Interviewer: A tryptophan in a loop is the landmark of this site on the target, a DUF7344 domain-containing protein from Halobacteria. The binder is a nanobody, numbered sequentially rather than by an antibody scheme.

The target is: MRETERASAVRTADVTPSLDRVFDLLSDRRRRYALYYLNDRGDGVATVGELTDHIAALESREDSTGGESASTGGPETESERKEGIRTELRHVHLPKLAEIGVVEHDQRSDTVRYWSQPSLEEWLEHAEHKEL

The starting nanobody is: QLQLVESGGGLVQAGGSMRLSCAASGSSEYYIDGWHRQAPGKQRELVAAIRRRKTTYDDSVKGRFTISRDNTKNTVYLQMNSLKVEDTAVYYCARRGSNPGSGSEYWGQGTQVTVSS

How is each variant judged?

Designer: Structures and effects alike are computed predictions, with nothing measured in a lab. Each variant is built on and compared with the template, the best design so far. The starting nanobody has no reliable placement on the target.

Interviewer: What comes of R51E in CDR2 with N99L in CDR3?

Designer: The pair is predicted to be deleterious. One substitution reverses a charge and the other makes a polar position hydrophobic, but neither design docks convincingly, so contacts cannot explain the result.

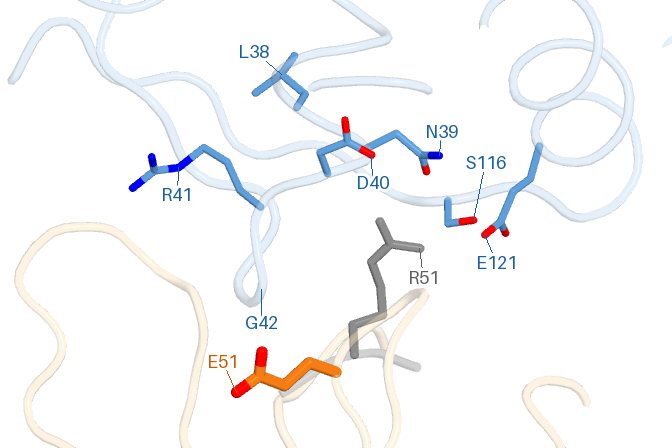
R51E near target Asn39, Ser116 and Glu121, with the old side chain gray, the new one orange and target residues blue. These views use one predicted model apiece and draw its polar contacts as dashes; the discussion ignores those that don't recur across predictions.

Interviewer: And S98K with S104M, both in CDR3?

Designer: That variant underperforms in silico. Small serines give way to long side chains, and the placement remains too uncertain to interpret. The starting sequence stays the template.

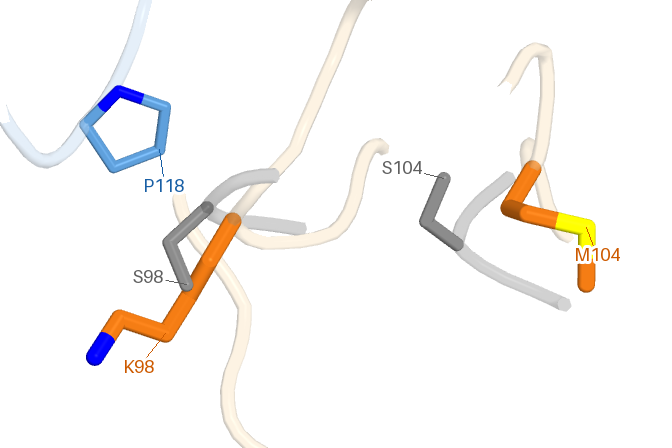
S98K and S104M near target Pro118, with the old binder laid onto the new pose.

Interviewer: What about N99Y with S102D?

Designer: They are predicted to be beneficial, and both enter the template. A defined pose appears, with binder Tyr99 resting against target Ser116 and Pro118, while binder Asp102 only grazes target Arg11 and the loop tryptophan, Trp115. Aromatic rings often pack well on proline, which may help here, but neither substitution is tested alone.

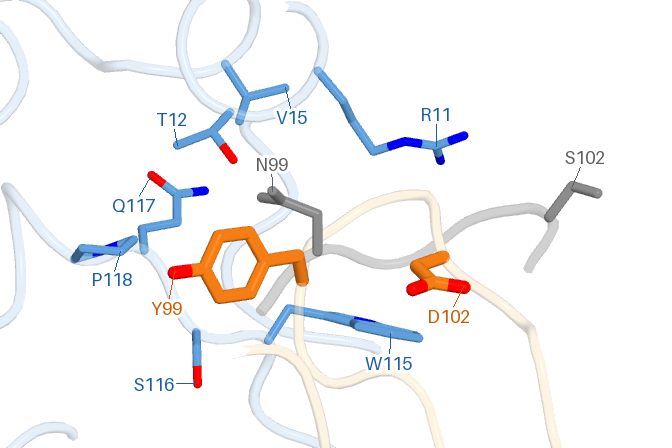
N99Y and S102D with target Arg11, Trp115, Ser116 and Pro118.

Interviewer: How does A49Q in CDR2 fare with Y99I?

Designer: It is computed to be strongly unfavorable. In the template, binder Ala49 sits against target Asp43, and binder Tyr99 against target Ser116 and Pro118. The variant has no dependable pose. Glutamine may crowd a tight spot, or branched isoleucine may be a poor replacement for a flat ring.

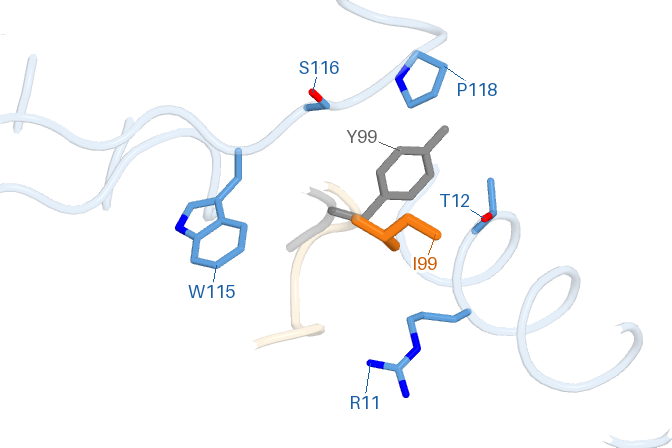
Y99I laid onto the earlier pose, near target Trp115, Ser116 and Pro118.

Interviewer: What do S98Q and G101Y do in CDR3?

Designer: They are predicted to destabilize the complex greatly. Binder Ser98 shares a backbone hydrogen bond with target Ser116, and binder Gly101 brushes target Arg11. After the substitutions, the docking is uncertain. The loop may need glycine's flexibility, although the pair doesn't isolate that.

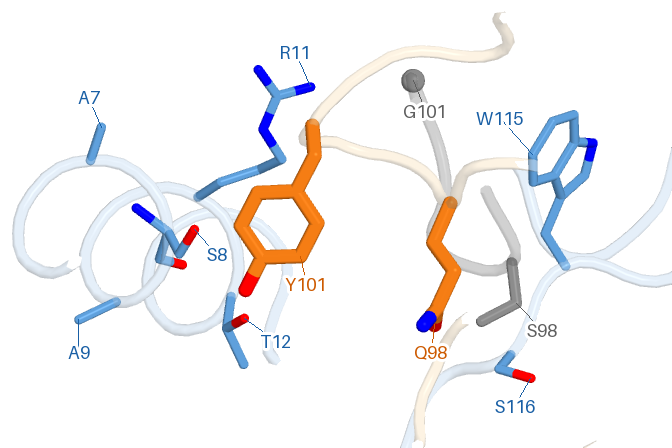
G101Y and S98Q laid onto the earlier pose, near target Arg11, Trp115 and Ser116.

Interviewer: And I50V with T56I in CDR2?

Designer: That variant underperforms badly in silico and loses its defined pose. Binder Ile50 only skims target Gly42, but binder Thr56 lies along target Arg41, Gly42 and Asp43, hydrogen bonding to that loop's backbone and the aspartate side chain. Isoleucine keeps threonine's branching without its hydroxyl, a plausible cost against such a polar loop.

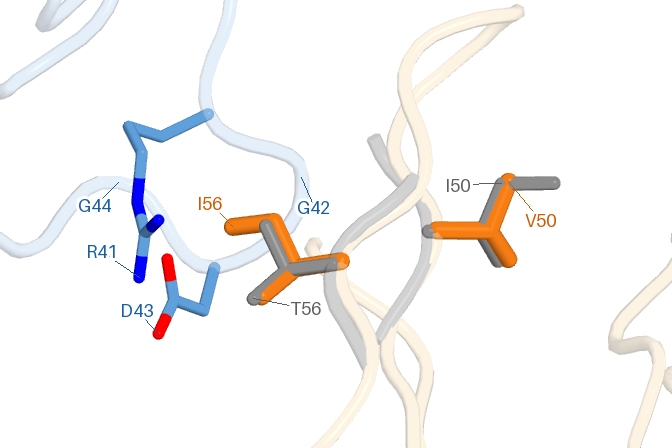
T56I and I50V laid onto the earlier pose, beside target Arg41, Gly42 and Asp43.

Interviewer: What about I50Y with P100L?

Designer: They are predicted to be strongly deleterious, again with no reliable pose. The template's Pro100 in CDR3 lies against target Trp115 and Gln117, and leucine may sacrifice both its fit and its rigidity. Tyrosine also adds bulk where the binder approaches target Gly42, so either could be responsible.

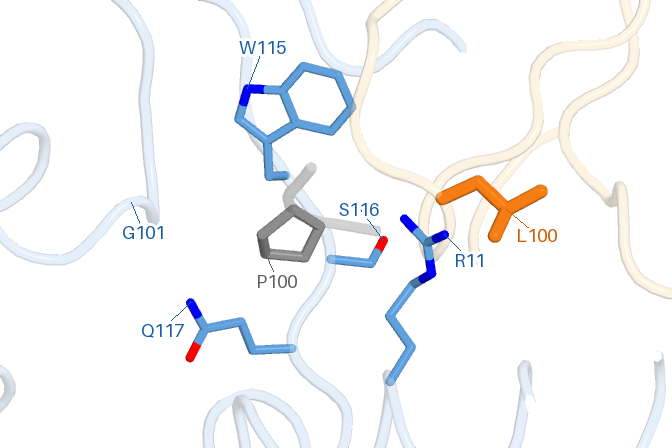
P100L laid onto the earlier pose, near target Trp115 and Gln117.

Interviewer: What happens with Y30G alone, in CDR1?

Designer: It is computed to be favorable and joins the template. Neither residue makes a lasting target contact, so the effect is probably indirect, perhaps through loop shape. Binder Arg52 gains a salt bridge to target Glu125. Meanwhile binder Arg51 leaves target Tyr114, and binder Thr56 loses its hydrogen bond to the side chain of target Asp43.

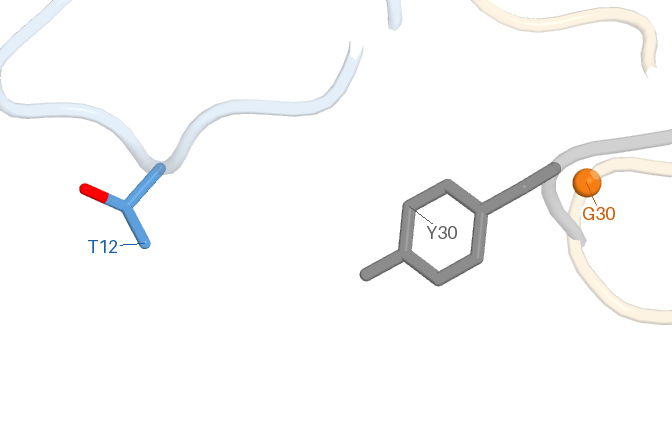
Y30G with target Thr12.

Interviewer: How about I50S with S98L?

Designer: The pair is predicted to destabilize the complex. Binder position 50 still skims target Gly42, and binder Leu98 keeps the backbone bond to target Ser116 while adding packing there. The pose shifts, however. Binder Arg51 regains target Tyr114, but the Arg52 bridge to target Glu125 and the Thr56 bond to target Asp43's backbone disappear, which may outweigh the gains.

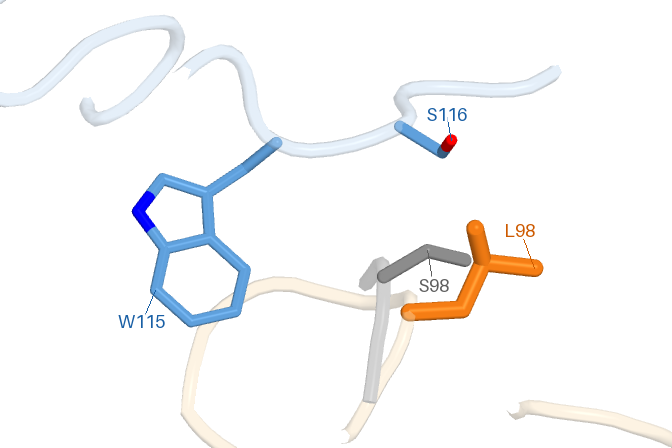
S98L beside target Trp115 and Ser116.

Interviewer: And S98Q by itself?

Designer: It underperforms in silico. Glutamine keeps serine's backbone bond to target Ser116 and also leans against that residue. The contacts don't explain the decline, and added contact is evidently no guarantee of improvement.

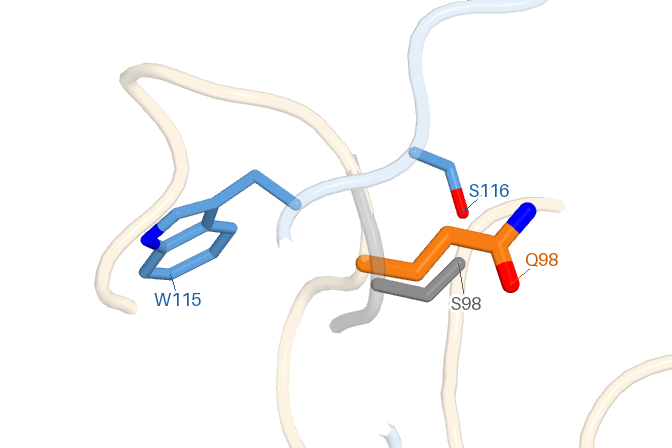
S98Q beside target Trp115 and Ser116.

Interviewer: What if S98Q comes with G103N, also in CDR3?

Designer: That is computed to be unfavorable. Binder Gln98 again adds packing on target Ser116, and binder Asn103 brushes target Arg113 as well as Trp115, which the glycine already grazes. Binder Arg51 picks up target Tyr114 while binder Pro100 leaves target Gln117, a trade that gives no clear explanation.

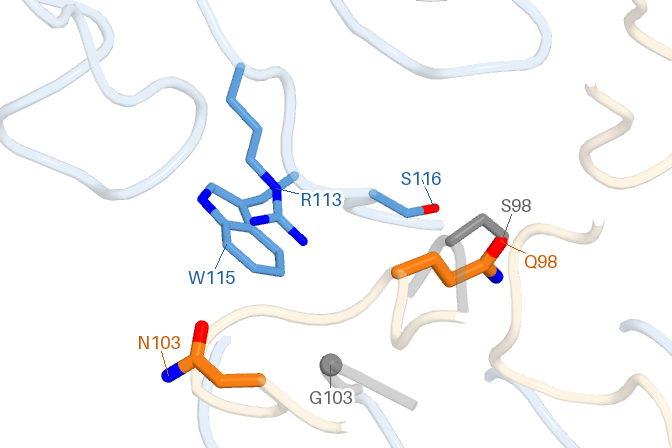
S98Q and G103N with target Arg113, Trp115 and Ser116.

Interviewer: And S98Q with S104E?

Designer: This pair is predicted to be strongly deleterious. Binder Gln98 behaves as before, and neither residue at 104 holds a target contact. Elsewhere, binder Arg52 loses its bridge to target Glu125, binder Gly97 its backbone hydrogen bond to target Arg113, and binder Pro100 its contact with target Gln117. The new charge may disturb CDR3 indirectly.

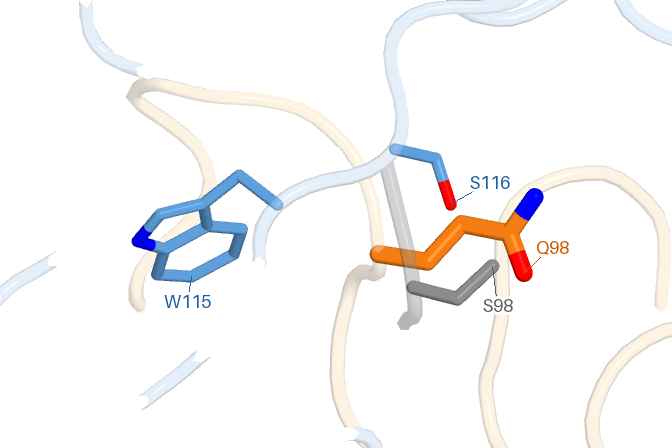
S98Q near target Trp115 and Ser116.

Interviewer: What about T55Y in CDR2 with S98Y?

Designer: The variant underperforms by a wide margin in silico. Binder position 55 stays in faint contact with target Asp40 and Gly42, and binder Thr56 regains its bond to target Asp43's side chain. Binder Tyr98 keeps the backbone bond and presses on target Ser116, but that serine loses its hydrogen bond from binder Arg51 and its packing with binder Tyr99. The new ring may displace more useful partners.

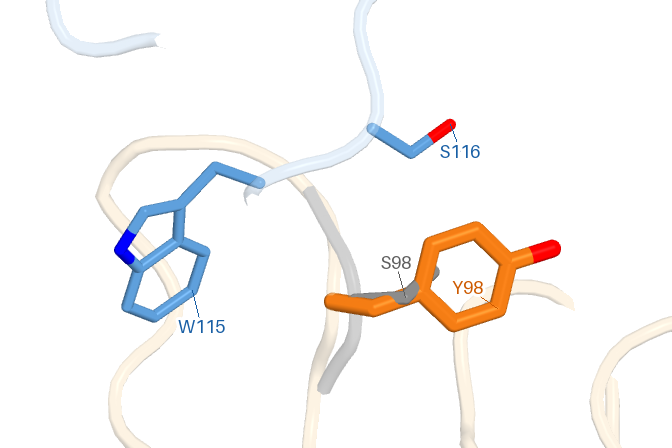
S98Y beside target Trp115 and Ser116.

Interviewer: How does R53D in CDR2 do with S98Q?

Designer: The combination is predicted to stabilize the complex, and both are carried forward. Binder Gln98 adds packing and further hydrogen bonding to target Ser116. Binder Arg51 settles against target Asn39 and Tyr114 and bonds to target Arg41's backbone, though binder Thr56 lets go of target Asp43's backbone.

Since S98Q alone underperforms on the same template, R53D makes the difference here, despite no lasting target contact before or after. Replacing a positive charge with a negative one may ease repulsion within the binder's crowded run of arginines and lysine.

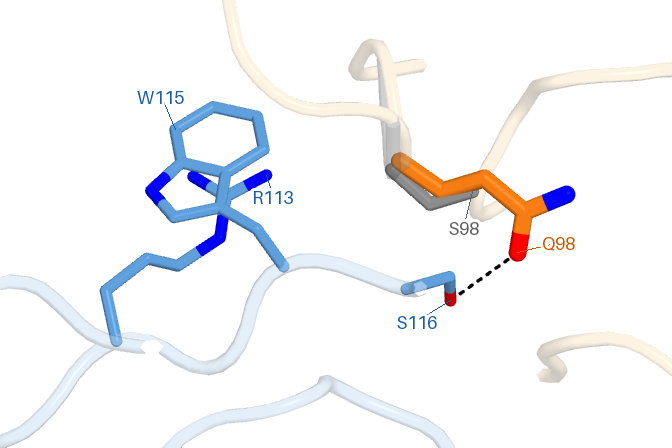
S98Q with target Arg113, Trp115 and Ser116.

Interviewer: What does R52G do, next door?

Designer: It is predicted to be about neutral, so the template keeps arginine. Glycine gives up the salt bridges to target Glu121 and Glu125, but binder Lys54 now bridges to Glu125 and bonds to target Asn39's backbone. The neighboring positive charge seems to compensate.

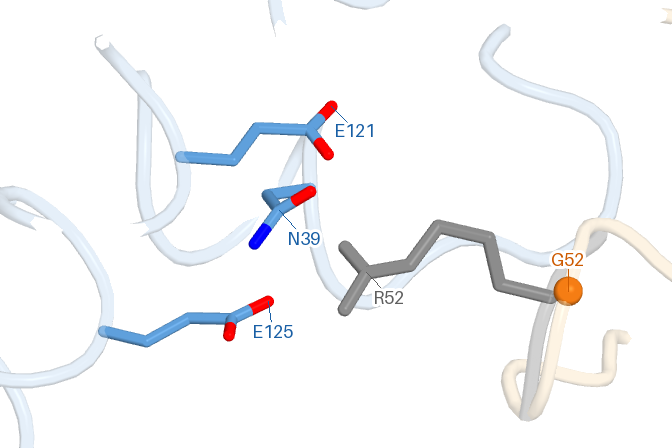
R52G with target Asn39, Glu121 and Glu125.

Interviewer: And D33M in CDR1 with G103N?

Designer: That variant outperforms in silico and becomes the template. Binder position 33 has no stable target contact either way, and position 103 still only grazes target Trp115. The contacts don't account for the gain, and neither substitution can take sole credit.

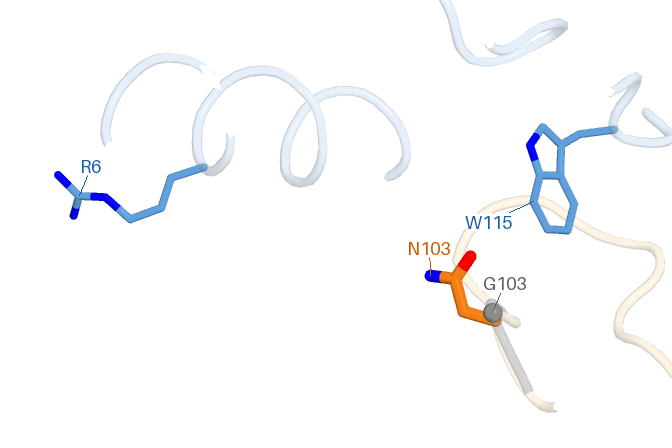
G103N with target Arg6 and Trp115.

Interviewer: What about R51A with R52E?

Designer: They are computed to be strongly unfavorable, and no trustworthy pose remains. The template's Arg51 hydrogen bonds with target Asn39, Arg41, Gly42 and Ser116, lies against Tyr114 and forms a salt bridge with Glu121. Alanine cannot span that network. Binder Arg52 bonds to target Asn39 and pairs with Glu121 and Glu125, which would probably repel a glutamate. Either substitution, or both, could explain the drop.

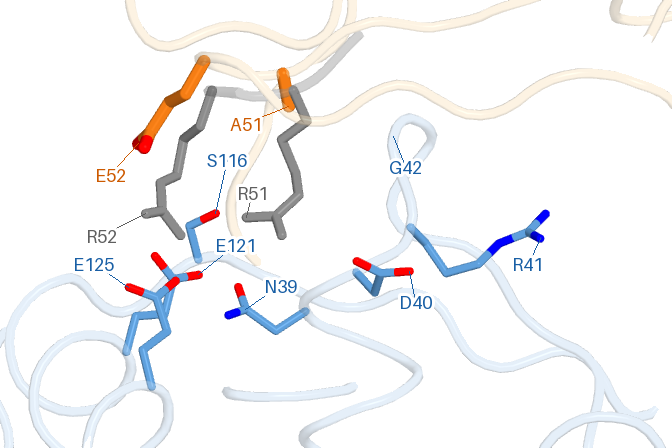
R51A and R52E laid onto the earlier pose, near target Asn39, Ser116, Glu121 and Glu125.

Interviewer: How does I32V in CDR1 fare with R52N?

Designer: The pair is predicted to be deleterious. Valine, like isoleucine, rests on target Asp43, but binder Asn52 drops arginine's links to target Asn39, Glu121 and Glu125. Binder Lys54 engages target Asn39, this time without gaining a salt bridge. Binder Leu46 leaves target Asp43, and binder Arg51 loses its packing on target Asn39 and its backbone bond with Gly42. These wider losses may be what separates this variant from R52G.

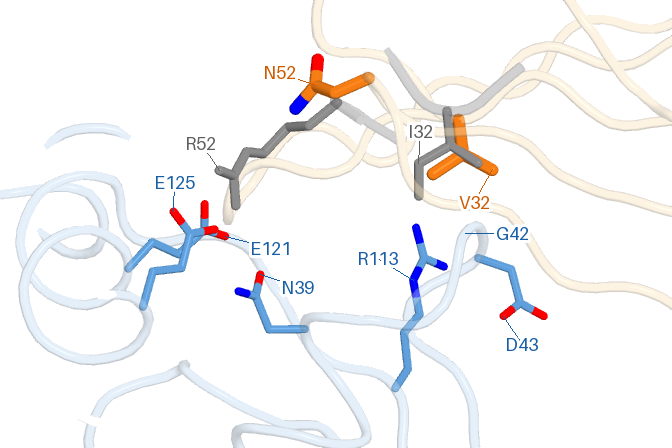
I32V and R52N with target Asn39, Asp43, Glu121 and Glu125.

Interviewer: Which design comes out best overall?

Designer: The one carrying Y30G, D33M, R53D, S98Q, N99Y, S102D and G103N. It far outperforms the start in silico and has a confidently predicted interface.

Its sequence is: QLQLVESGGGLVQAGGSMRLSCAASGSSEGYIMGWHRQAPGKQRELVAAIRRDKTTYDDSVKGRFTISRDNTKNTVYLQMNSLKVEDTAVYYCARRGQYPGDNSEYWGQGTQVTVSS

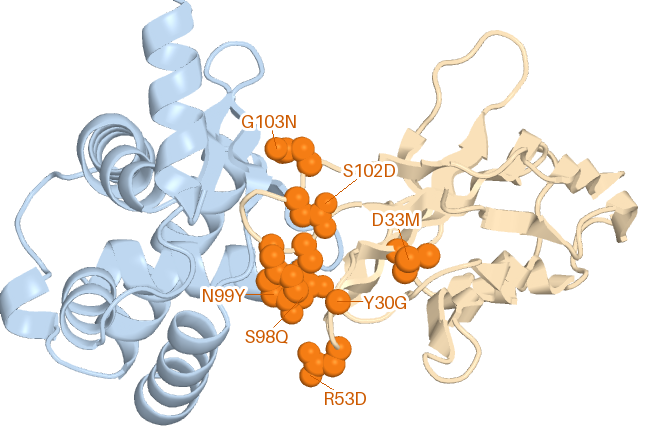
The whole final complex, with the target pale blue, the binder pale orange and side chains that differ from the start as orange spheres.

Interviewer: So what does this target want from a binder?

Designer: The predictions favor a polar, positively charged CDR2 face. Binder Arg51 links the target's Asn39 region to Tyr114, Ser116 and Glu121. Binder Arg52, which is replaceable by glycine in one variant, pairs with target Glu121 and Glu125, and binder Lys54 pairs with target Asp40. Binder Thr56 offers a hydroxyl to target Gly42's backbone, while the binder's nonpolar Ile32, Ala49 and framework Leu46 surround target Asp43.

In CDR3, they favor backbone hydrogen bonds from binder Gly97 and Gln98 to target Arg113 and Ser116, respectively, an aromatic ring at 99 against target Pro118, and proline at 100 against target Trp115. Away from the contacts, binder Gly30 helps, as does Asp53 alongside Gln98.

They disfavor variants that remove binder Arg51, Thr56, Tyr99 or Pro100, put glutamate at 52 or 104, or enlarge 49 or 101, though that evidence comes from paired substitutions. A larger side chain at 98 also calls for caution, since it is predicted to improve the design only as glutamine accompanied by R53D.